# Designing a minibinder against CbpM

The target is the chaperone modulatory protein CbpM from Pseudohalioglobus sediminis.

Target sequence: MNAMELQVSYQELCEYDEIDEAVVLRVVEYNIAAPVTGRDVASWHFRTTDVSWIHKALRLRRDLDIDWIAVATIIDLLKQQQSLAEENRRLRQQLRRFFSE

Starting binder sequence: SPRARLKLRVFRAGLEDAEEAARKDGASPKARKAIRDLRAGLDNEDVDGAFEGLKQASKEFDDNELIYKTVLIVENL

Every structure and every effect on binding described here is a computed prediction, and none has been measured.

Trial 1. When you swap tyrosine 68 to tryptophan in the binder, predicted affinity for the target holds. Tyr68, in the binder's fourth helix, rests against target Arg89, and the larger ring keeps that contact while also reaching target Glu86. Nearby, binder Glu65 shifts its salt bridge from target Arg89 to Arg90, and binder Lys69 comes close to the like charge of Arg90. The gains and costs may cancel. The starting design remains the parent, the best design so far, on which the next swap is made.

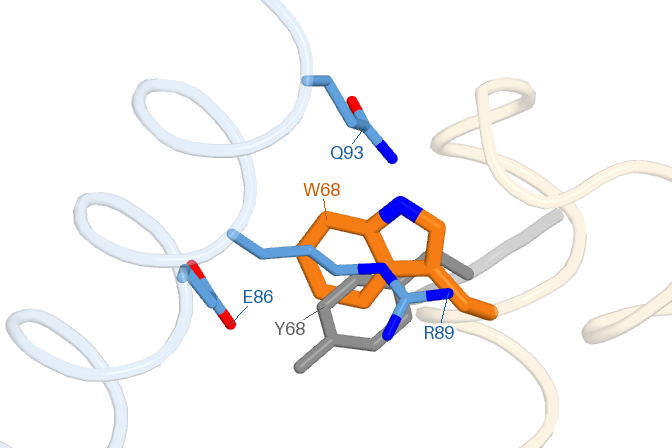
Tyrosine 68 to tryptophan beside target Glu86, Arg89 and Gln93, with the old side chain gray, the new one orange and the target's residues blue. These views use one predicted model apiece and draw its polar contacts as dashes; the discussion ignores those that don't recur across predictions.

Trial 2. Swapping valine 10 to leucine and alanine 13 to proline brings a large predicted loss in complex formation. Both lie in the binder's first helix, where Val10 grazes target Ala3, Leu6 and Thr48, and Ala13 sits against target Asn2 and Ala3. The variant has no reliable bound structure. Proline lacks the backbone NH needed for helical hydrogen bonding, which makes it a natural suspect, but the effects of the two swaps cannot be separated. Both are discarded.

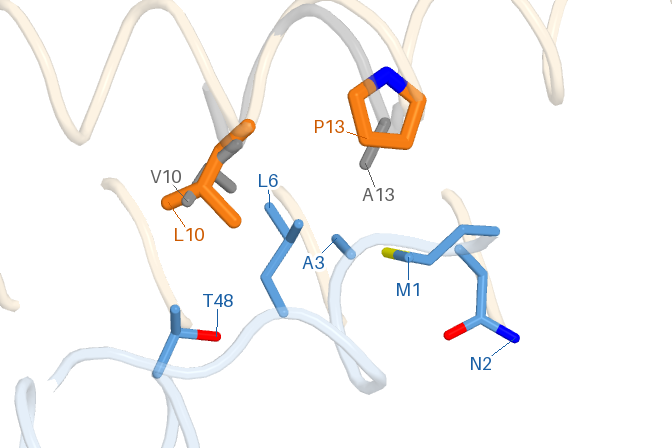
Valine 10 to leucine and alanine 13 to proline, with target Met1, Asn2, Ala3, Leu6 and Thr48.

Trial 3. Asparagine 76 to glycine is a probable improvement in modelled binding. At the end of the binder's fourth helix, Asn76 lies against target Ser52. Glycine gives up that contact, and its backbone instead forms a hydrogen bond with target Arg59. Binder Glu65 also gains a salt bridge with target Arg90. Glycine has no side chain and can adopt unusual backbone angles, so it may let the end of the helix present a carbonyl to the arginine. This variant becomes the parent.

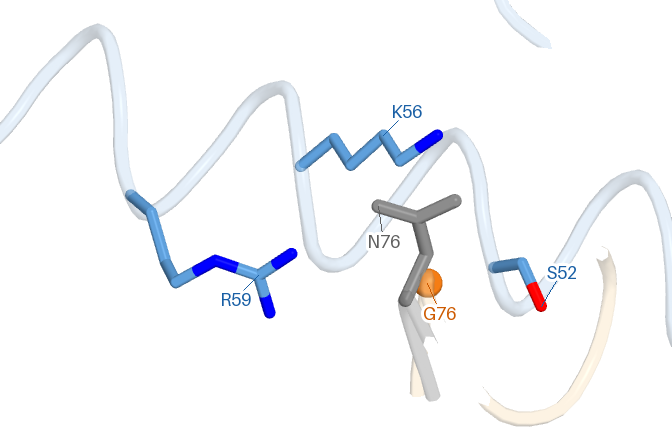
Asparagine 76 to glycine, with target Ser52, Lys56 and Arg59.

Trial 4. When you swap arginine 3 to phenylalanine and leucine 6 to glycine, predicted affinity falls steeply. In the parent's first helix, Arg3 only brushes target Tyr16 and His55, while Leu6 packs against target Val8. The variant cannot be placed on the target with confidence. Glycine removes a hydrophobic contact and tends to loosen the middle of a helix, although the new phenylalanine could also be responsible. The parent is kept.

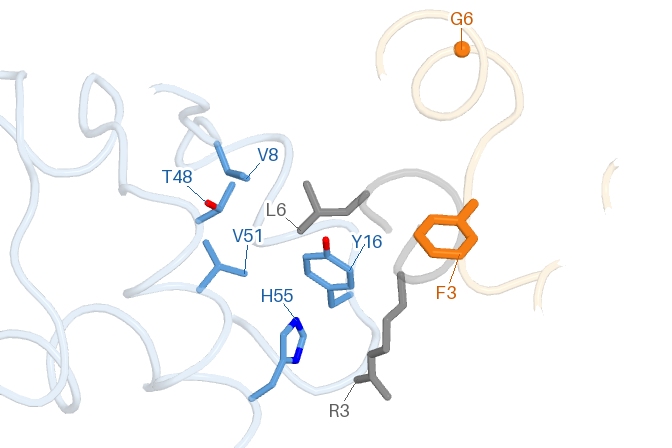
Arginine 3 to phenylalanine and leucine 6 to glycine, laid onto the parent's pose, with target Val8, Tyr16, Thr48, Val51 and His55.

Trial 5. For leucine 77 to glutamine, the computed consequence is a large loss in binding. Leu77, the binder's last residue, lies against target Val51 and Ser52. Glutamine forms a hydrogen bond with Ser52 but no longer packs on Val51, and elsewhere binder Arg3 settles against target Tyr16. A hydrogen bond that water could equally supply is probably poor payment for a lost hydrophobic contact. Leucine stays.

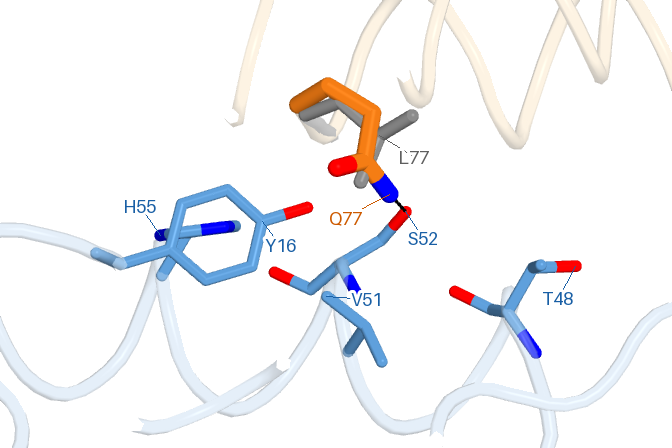
Leucine 77 to glutamine, with target Tyr16, Thr48, Val51, Ser52 and His55.

Trial 6. Serine 58 to glutamine is a probable wash for predicted affinity. This position in the binder's third helix has only a glancing contact with target Arg89, whichever side chain it carries. Binder Leu66 and Ile73 pick up contacts with target Met4, with no evident benefit. Position 58 seems too peripheral for a longer polar side chain to matter, and the parent is unchanged.

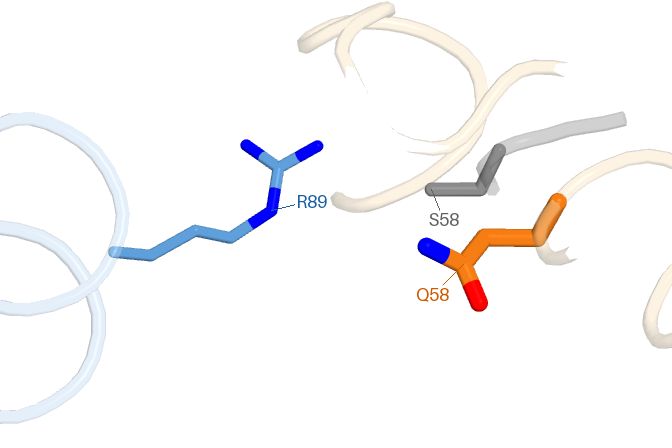
Serine 58 to glutamine, with target Arg89.

Trial 7. When you swap glutamate 16 to leucine, predicted affinity drops sharply. Glu16, in the binder's first helix, scarcely reaches target Met1, yet the variant has no dependable bound pose. So faint a contact does not explain the result. The glutamate may matter to the binder's own helix or its surface charge, and it is retained.

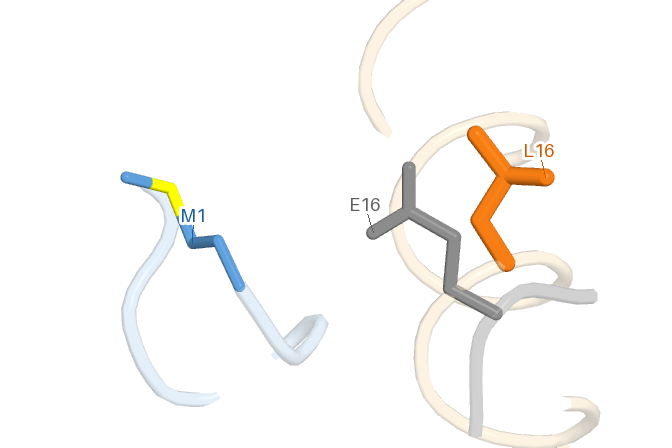
Glutamate 16 to leucine, laid onto the parent's pose, with target Met1.

Trial 8. Swapping leucine 77 to aspartate gives a large predicted loss in complex formation. The leucine's packing against target Val51 and Ser52 disappears, and the aspartate merely skims target Ser52, His55 and Arg59, forming no salt bridge with the arginine. Both a neutral polar residue and a charged one have now fared badly here, which suggests that the patch around Val51 needs a hydrophobic partner. The swap is dropped.

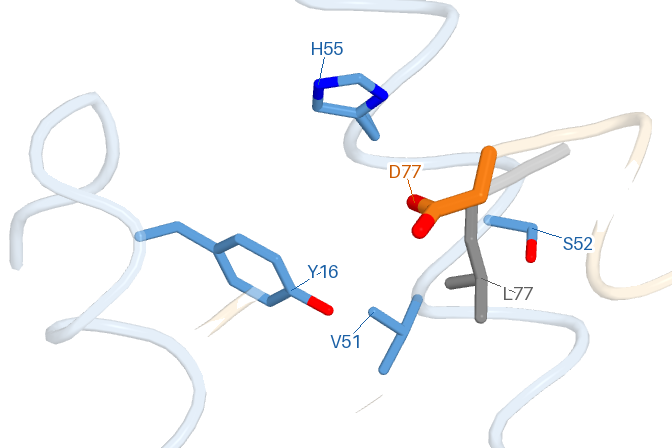
Leucine 77 to aspartate, with target Tyr16, Val51, Ser52 and His55.

Trial 9. Leucine 6 to valine is a probable impairment of modelled binding. Valine keeps the contact with target Val8 and adds target Tyr16, which binder Arg3 now meets as well, while binder Ile73 gains target Met4. However, the backbone hydrogen bond from binder Gly76 to target Arg59 is lost. Valine is shorter than leucine and less suited to a helix, so it may seat the binder differently, at a cost the extra contacts do not repay. The parent keeps Leu6.

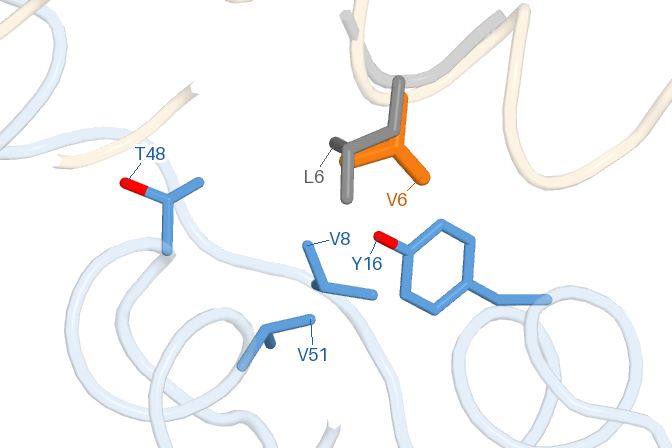
Leucine 6 to valine, with target Val8, Tyr16, Thr48 and Val51.

Trial 10. When you swap alanine 13 to methionine and tyrosine 68 to phenylalanine, predicted affinity falls. The binder's new methionine extends beyond target Asn2 and Ala3 to Met1 and Leu6, and the phenylalanine keeps the tyrosine's contact with target Arg89 but loses the one with Glu86. Binder Arg9 now leans on target Leu6, and binder Ile73 on target Met4. Meanwhile Arg9 loses its hydrogen bond to the backbone of target Gln7, and binder Glu65 its salt bridge with target Arg90. These polar losses may outweigh the added packing, though this trial cannot assign them to either swap. Neither is kept.

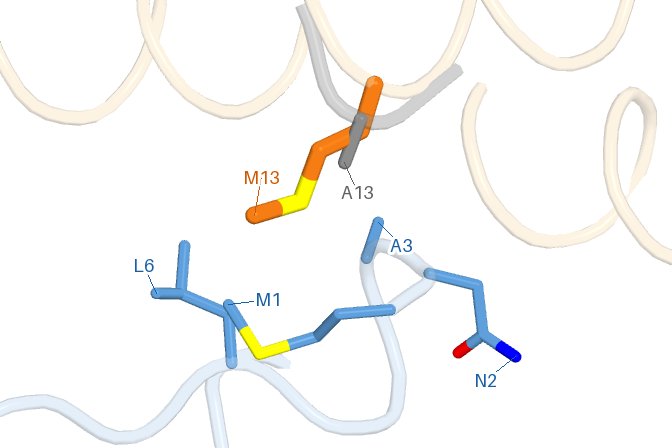
Alanine 13 to methionine, with target Met1, Asn2, Ala3 and Leu6.

Trial 11. For leucine 66 to asparagine, the computed consequence is a gain in binding. Leu66, in the binder's fourth helix, sits against the polar target residue Asn2. The asparagine instead contacts target Met4, as does binder Ile73. A smaller, polar side chain may let this helix settle more comfortably along the start of the target chain. Similar Met4 contacts brought no gain in trial 6, however, so they are unlikely to be the whole explanation. This variant, carrying Gly76 and Asn66, becomes the parent.

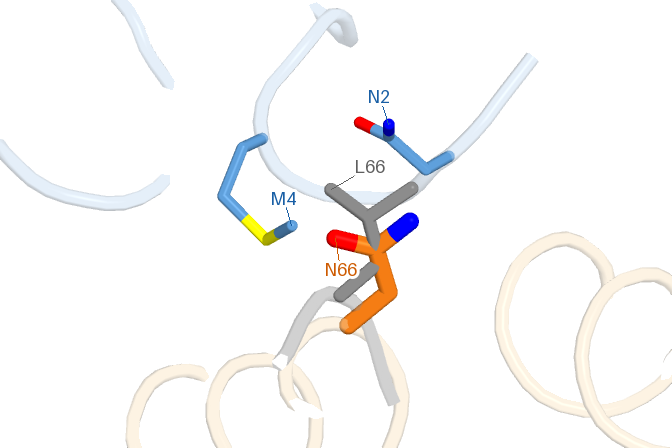
Leucine 66 to asparagine, with target Asn2 and Met4.

Trial 12. Tyrosine 68 to tryptophan, made on the new parent, is a probable impairment of predicted affinity. As in trial 1, the larger ring keeps target Arg89 and adds Glu86, and the contacts do not reveal why it now does worse. A swap that is neutral in one sequence can evidently carry a cost in a close relative. Tyr68 stays.

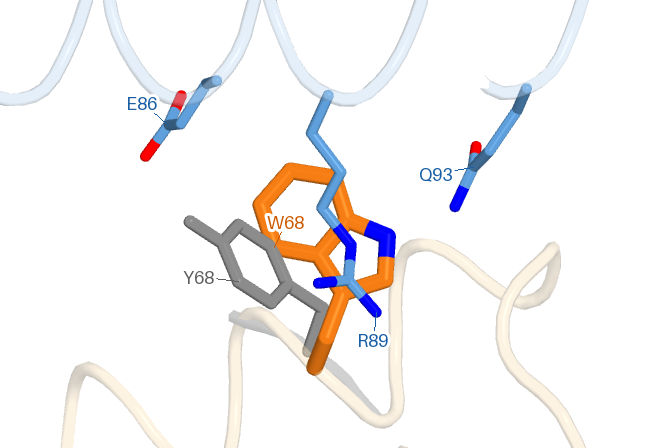
Tyrosine 68 to tryptophan, with target Glu86, Arg89 and Gln93.

Trial 13. When you swap serine 58 to asparagine, predicted affinity is about the same. Like the serine, the asparagine hardly reaches target Arg89. Elsewhere, binder Arg3 leaves target His55 and forms a salt bridge with target Glu18, to no apparent net effect. The result again suggests that position 58 contributes little, and the parent stands.

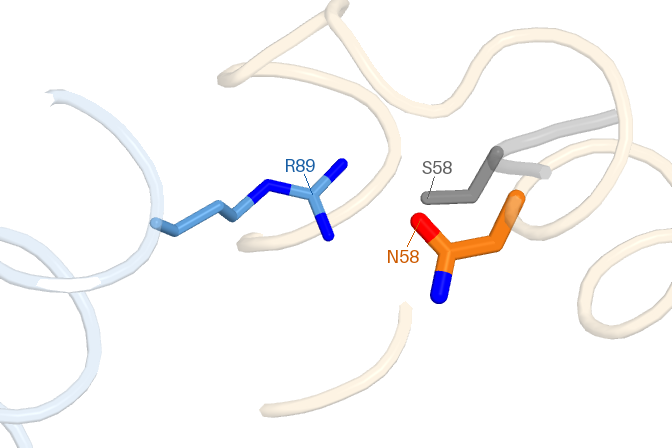
Serine 58 to asparagine, with target Arg89.

Trial 14. Swapping leucine 6 to valine and glutamate 65 to valine causes a large predicted loss in complex formation. In the parent, Leu6 meets target Val8, while Glu65 in the fourth helix forms a salt bridge with target Arg89 and rests against Arg90. No trustworthy bound structure emerges for the variant. Valine at position 6 was already unfavorable on an earlier parent, and removing an acid from beside two arginines plausibly adds to the cost, although that swap is not tested alone. Both are set aside.

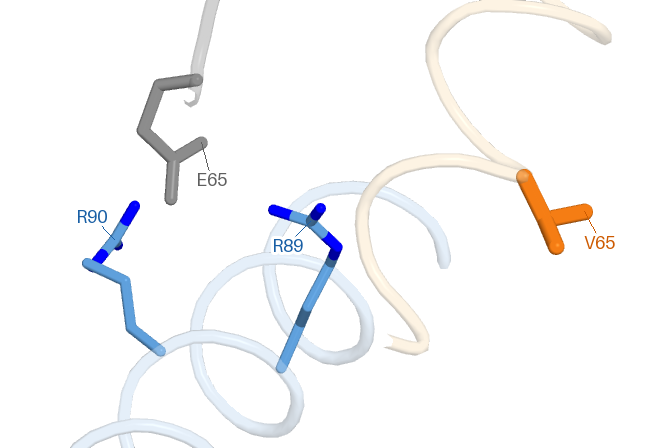
Glutamate 65 to valine, laid onto the parent's pose, with target Arg89 and Arg90.

Trial 15. Tyrosine 68 to aspartate is a probable impairment of modelled binding. The aspartate stays against target Arg89 and forms a salt bridge with it, but it also lies close to the negative charge of target Glu86. Binder Arg3 loses its contact with target His55. Repulsion and the loss of the ring's broad surface may together outweigh the new ion pair, a reminder to consider every charge near a site. The parent keeps its tyrosine.

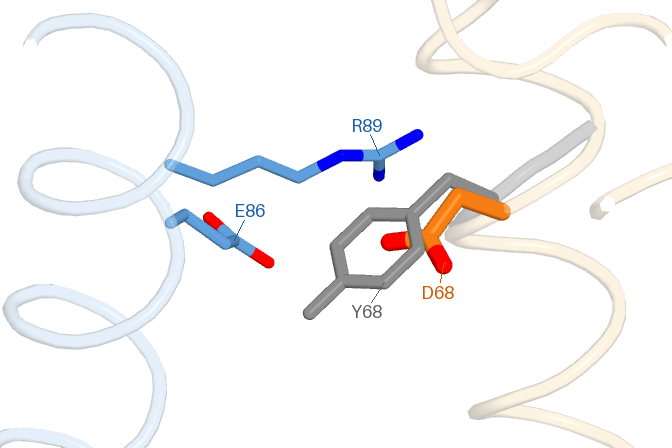
Tyrosine 68 to aspartate, with target Glu86 and Arg89.

Trial 16. When you swap threonine 70 to tyrosine, predicted affinity falls a long way. Both side chains contact target Ala3 from the binder's fourth helix, but with tyrosine present, binder Ile73 loses its own contact with Ala3. Binder Arg3 also leaves target His55, while binder Leu6 gains target Val51. The ring is probably too bulky for this spot and pushes the neighboring packing out of place. Thr70 is retained.

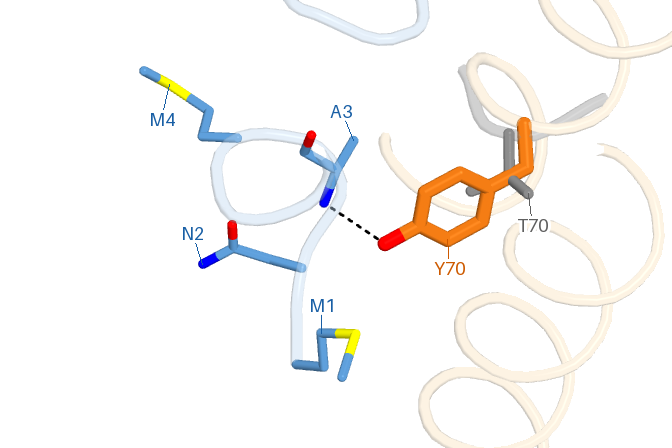
Threonine 70 to tyrosine, with target Met1, Asn2, Ala3 and Met4.

Trial 17. For alanine 13 to methionine on its own, the computed consequence is a large loss in binding. The methionine again spreads across target Met1, Asn2, Ala3 and Leu6. As in trial 10, binder Arg9 moves against target Leu6 and loses its hydrogen bond to the backbone of target Gln7, so this rearrangement can now be traced to the methionine. Binder Leu77 also slips off target Ser52. Position 13 appears to need a small residue that suits a helix and leaves room for Arg9. Alanine stays.

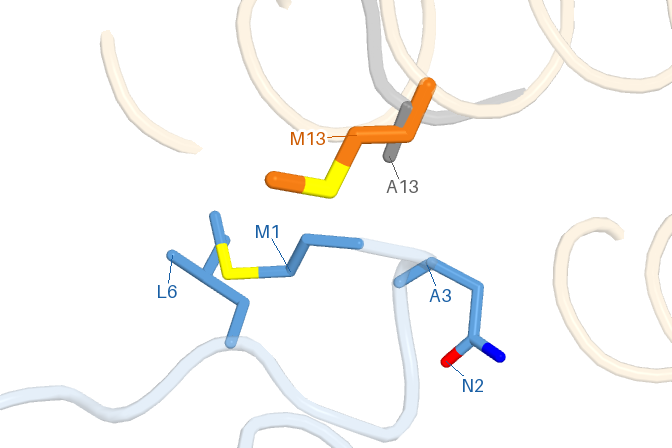
Alanine 13 to methionine, with target Met1, Asn2, Ala3 and Leu6.

Trial 18. Arginine 3 to serine together with aspartate 63 to serine is a probable improvement in predicted affinity. In the binder's first helix, Arg3 lies against target His55, whereas Ser3 only grazes target Tyr16. In the loop before the fourth helix, Asp63 lightly touches target Gln93 and Arg97, and Ser63 brushes only Gln93. The backbone of binder Pro2 gains a hydrogen bond with target Tyr16. Shedding the long arginine, which lay near the like charge of target Arg59 in the starting design, may help the first helix settle, but the credit belongs to the pair of swaps. This variant becomes the parent.

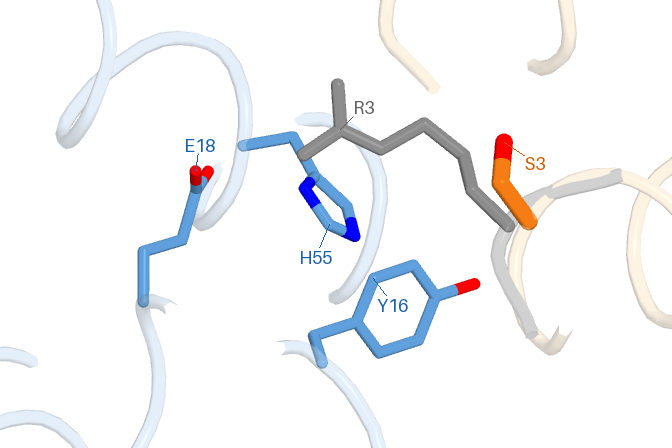
Arginine 3 to serine, with target Tyr16, Glu18 and His55.

Trial 19. When you swap serine 58 to alanine, predicted affinity holds. The alanine makes the same marginal contact with target Arg89, so the serine's hydroxyl seems dispensable. With no gain, the parent is kept.

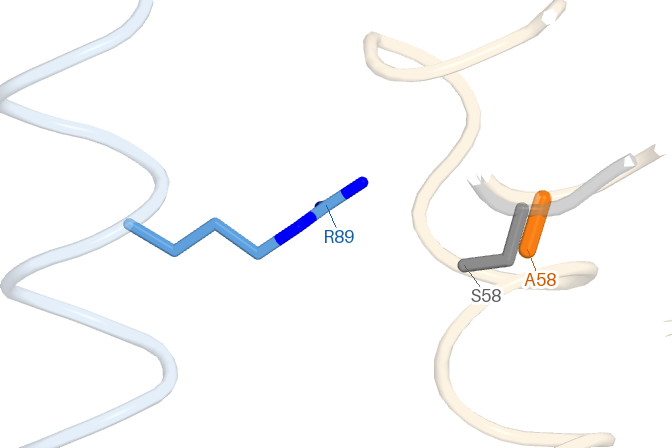
Serine 58 to alanine, with target Arg89.

The best design overall comes from trial 18. It carries four swaps: arginine 3 to serine, aspartate 63 to serine, leucine 66 to asparagine and asparagine 76 to glycine. Its predicted binding is far better than that of the starting design, and its interface is modelled with confidence.

Final binder sequence: SPSARLKLRVFRAGLEDAEEAARKDGASPKARKAIRDLRAGLDNEDVDGAFEGLKQASKEFDSNENIYKTVLIVEGL

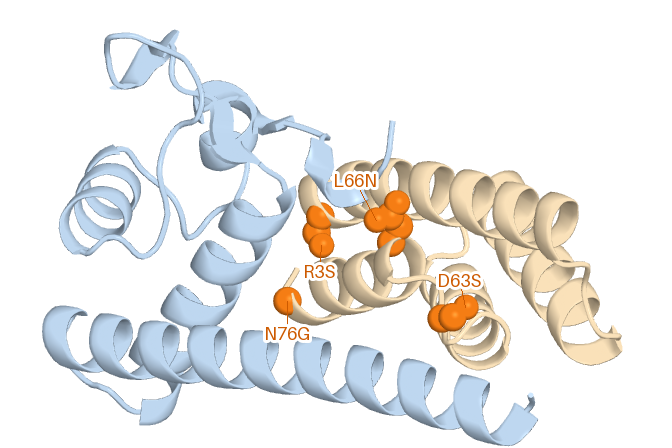
The whole final complex, with the target pale blue, the binder pale orange and the side chains that differ from the start as orange spheres.

Against this target, the predictions favor an interface carried by the binder's first and fourth helices. In the first, they favor leucine at position 6 against target Val8, and a small alanine at 13 against target Asn2 and Ala3, leaving Arg9 free to bond with the backbone of target Gln7. Glu16 is worth keeping, for reasons its contacts do not show. The modelled interface also pairs binder Arg5, Arg9 and Asp62 with target Glu15, Glu12 and Arg96, respectively, and packs binder Pro2 on target Tyr16, though no trial changes these binder residues.

Along the fourth helix, the predictions favor an acid at position 65 and tyrosine at 68, facing target Arg90 and Arg89. They favor compact residues, Asn66 and Thr70, beside target Met4 and Ala3, where the untested binder Ile73 also packs. At the end of the chain, they favor glycine at 76, with its backbone bonded to target Arg59, and a hydrophobic leucine at 77 against target Val51. Serines at binder positions 3 and 63 are favored as a pair, while position 58 accepts every substitute tried.

The changes to avoid are bulk at binder positions 13 and 70, a polar or charged residue at 77, a shorter side chain at 6, and an acid at 68 next to target Glu86. In these predictions, extra contacts often fail to help, especially when they come at the expense of an existing hydrogen bond or hydrophobic fit.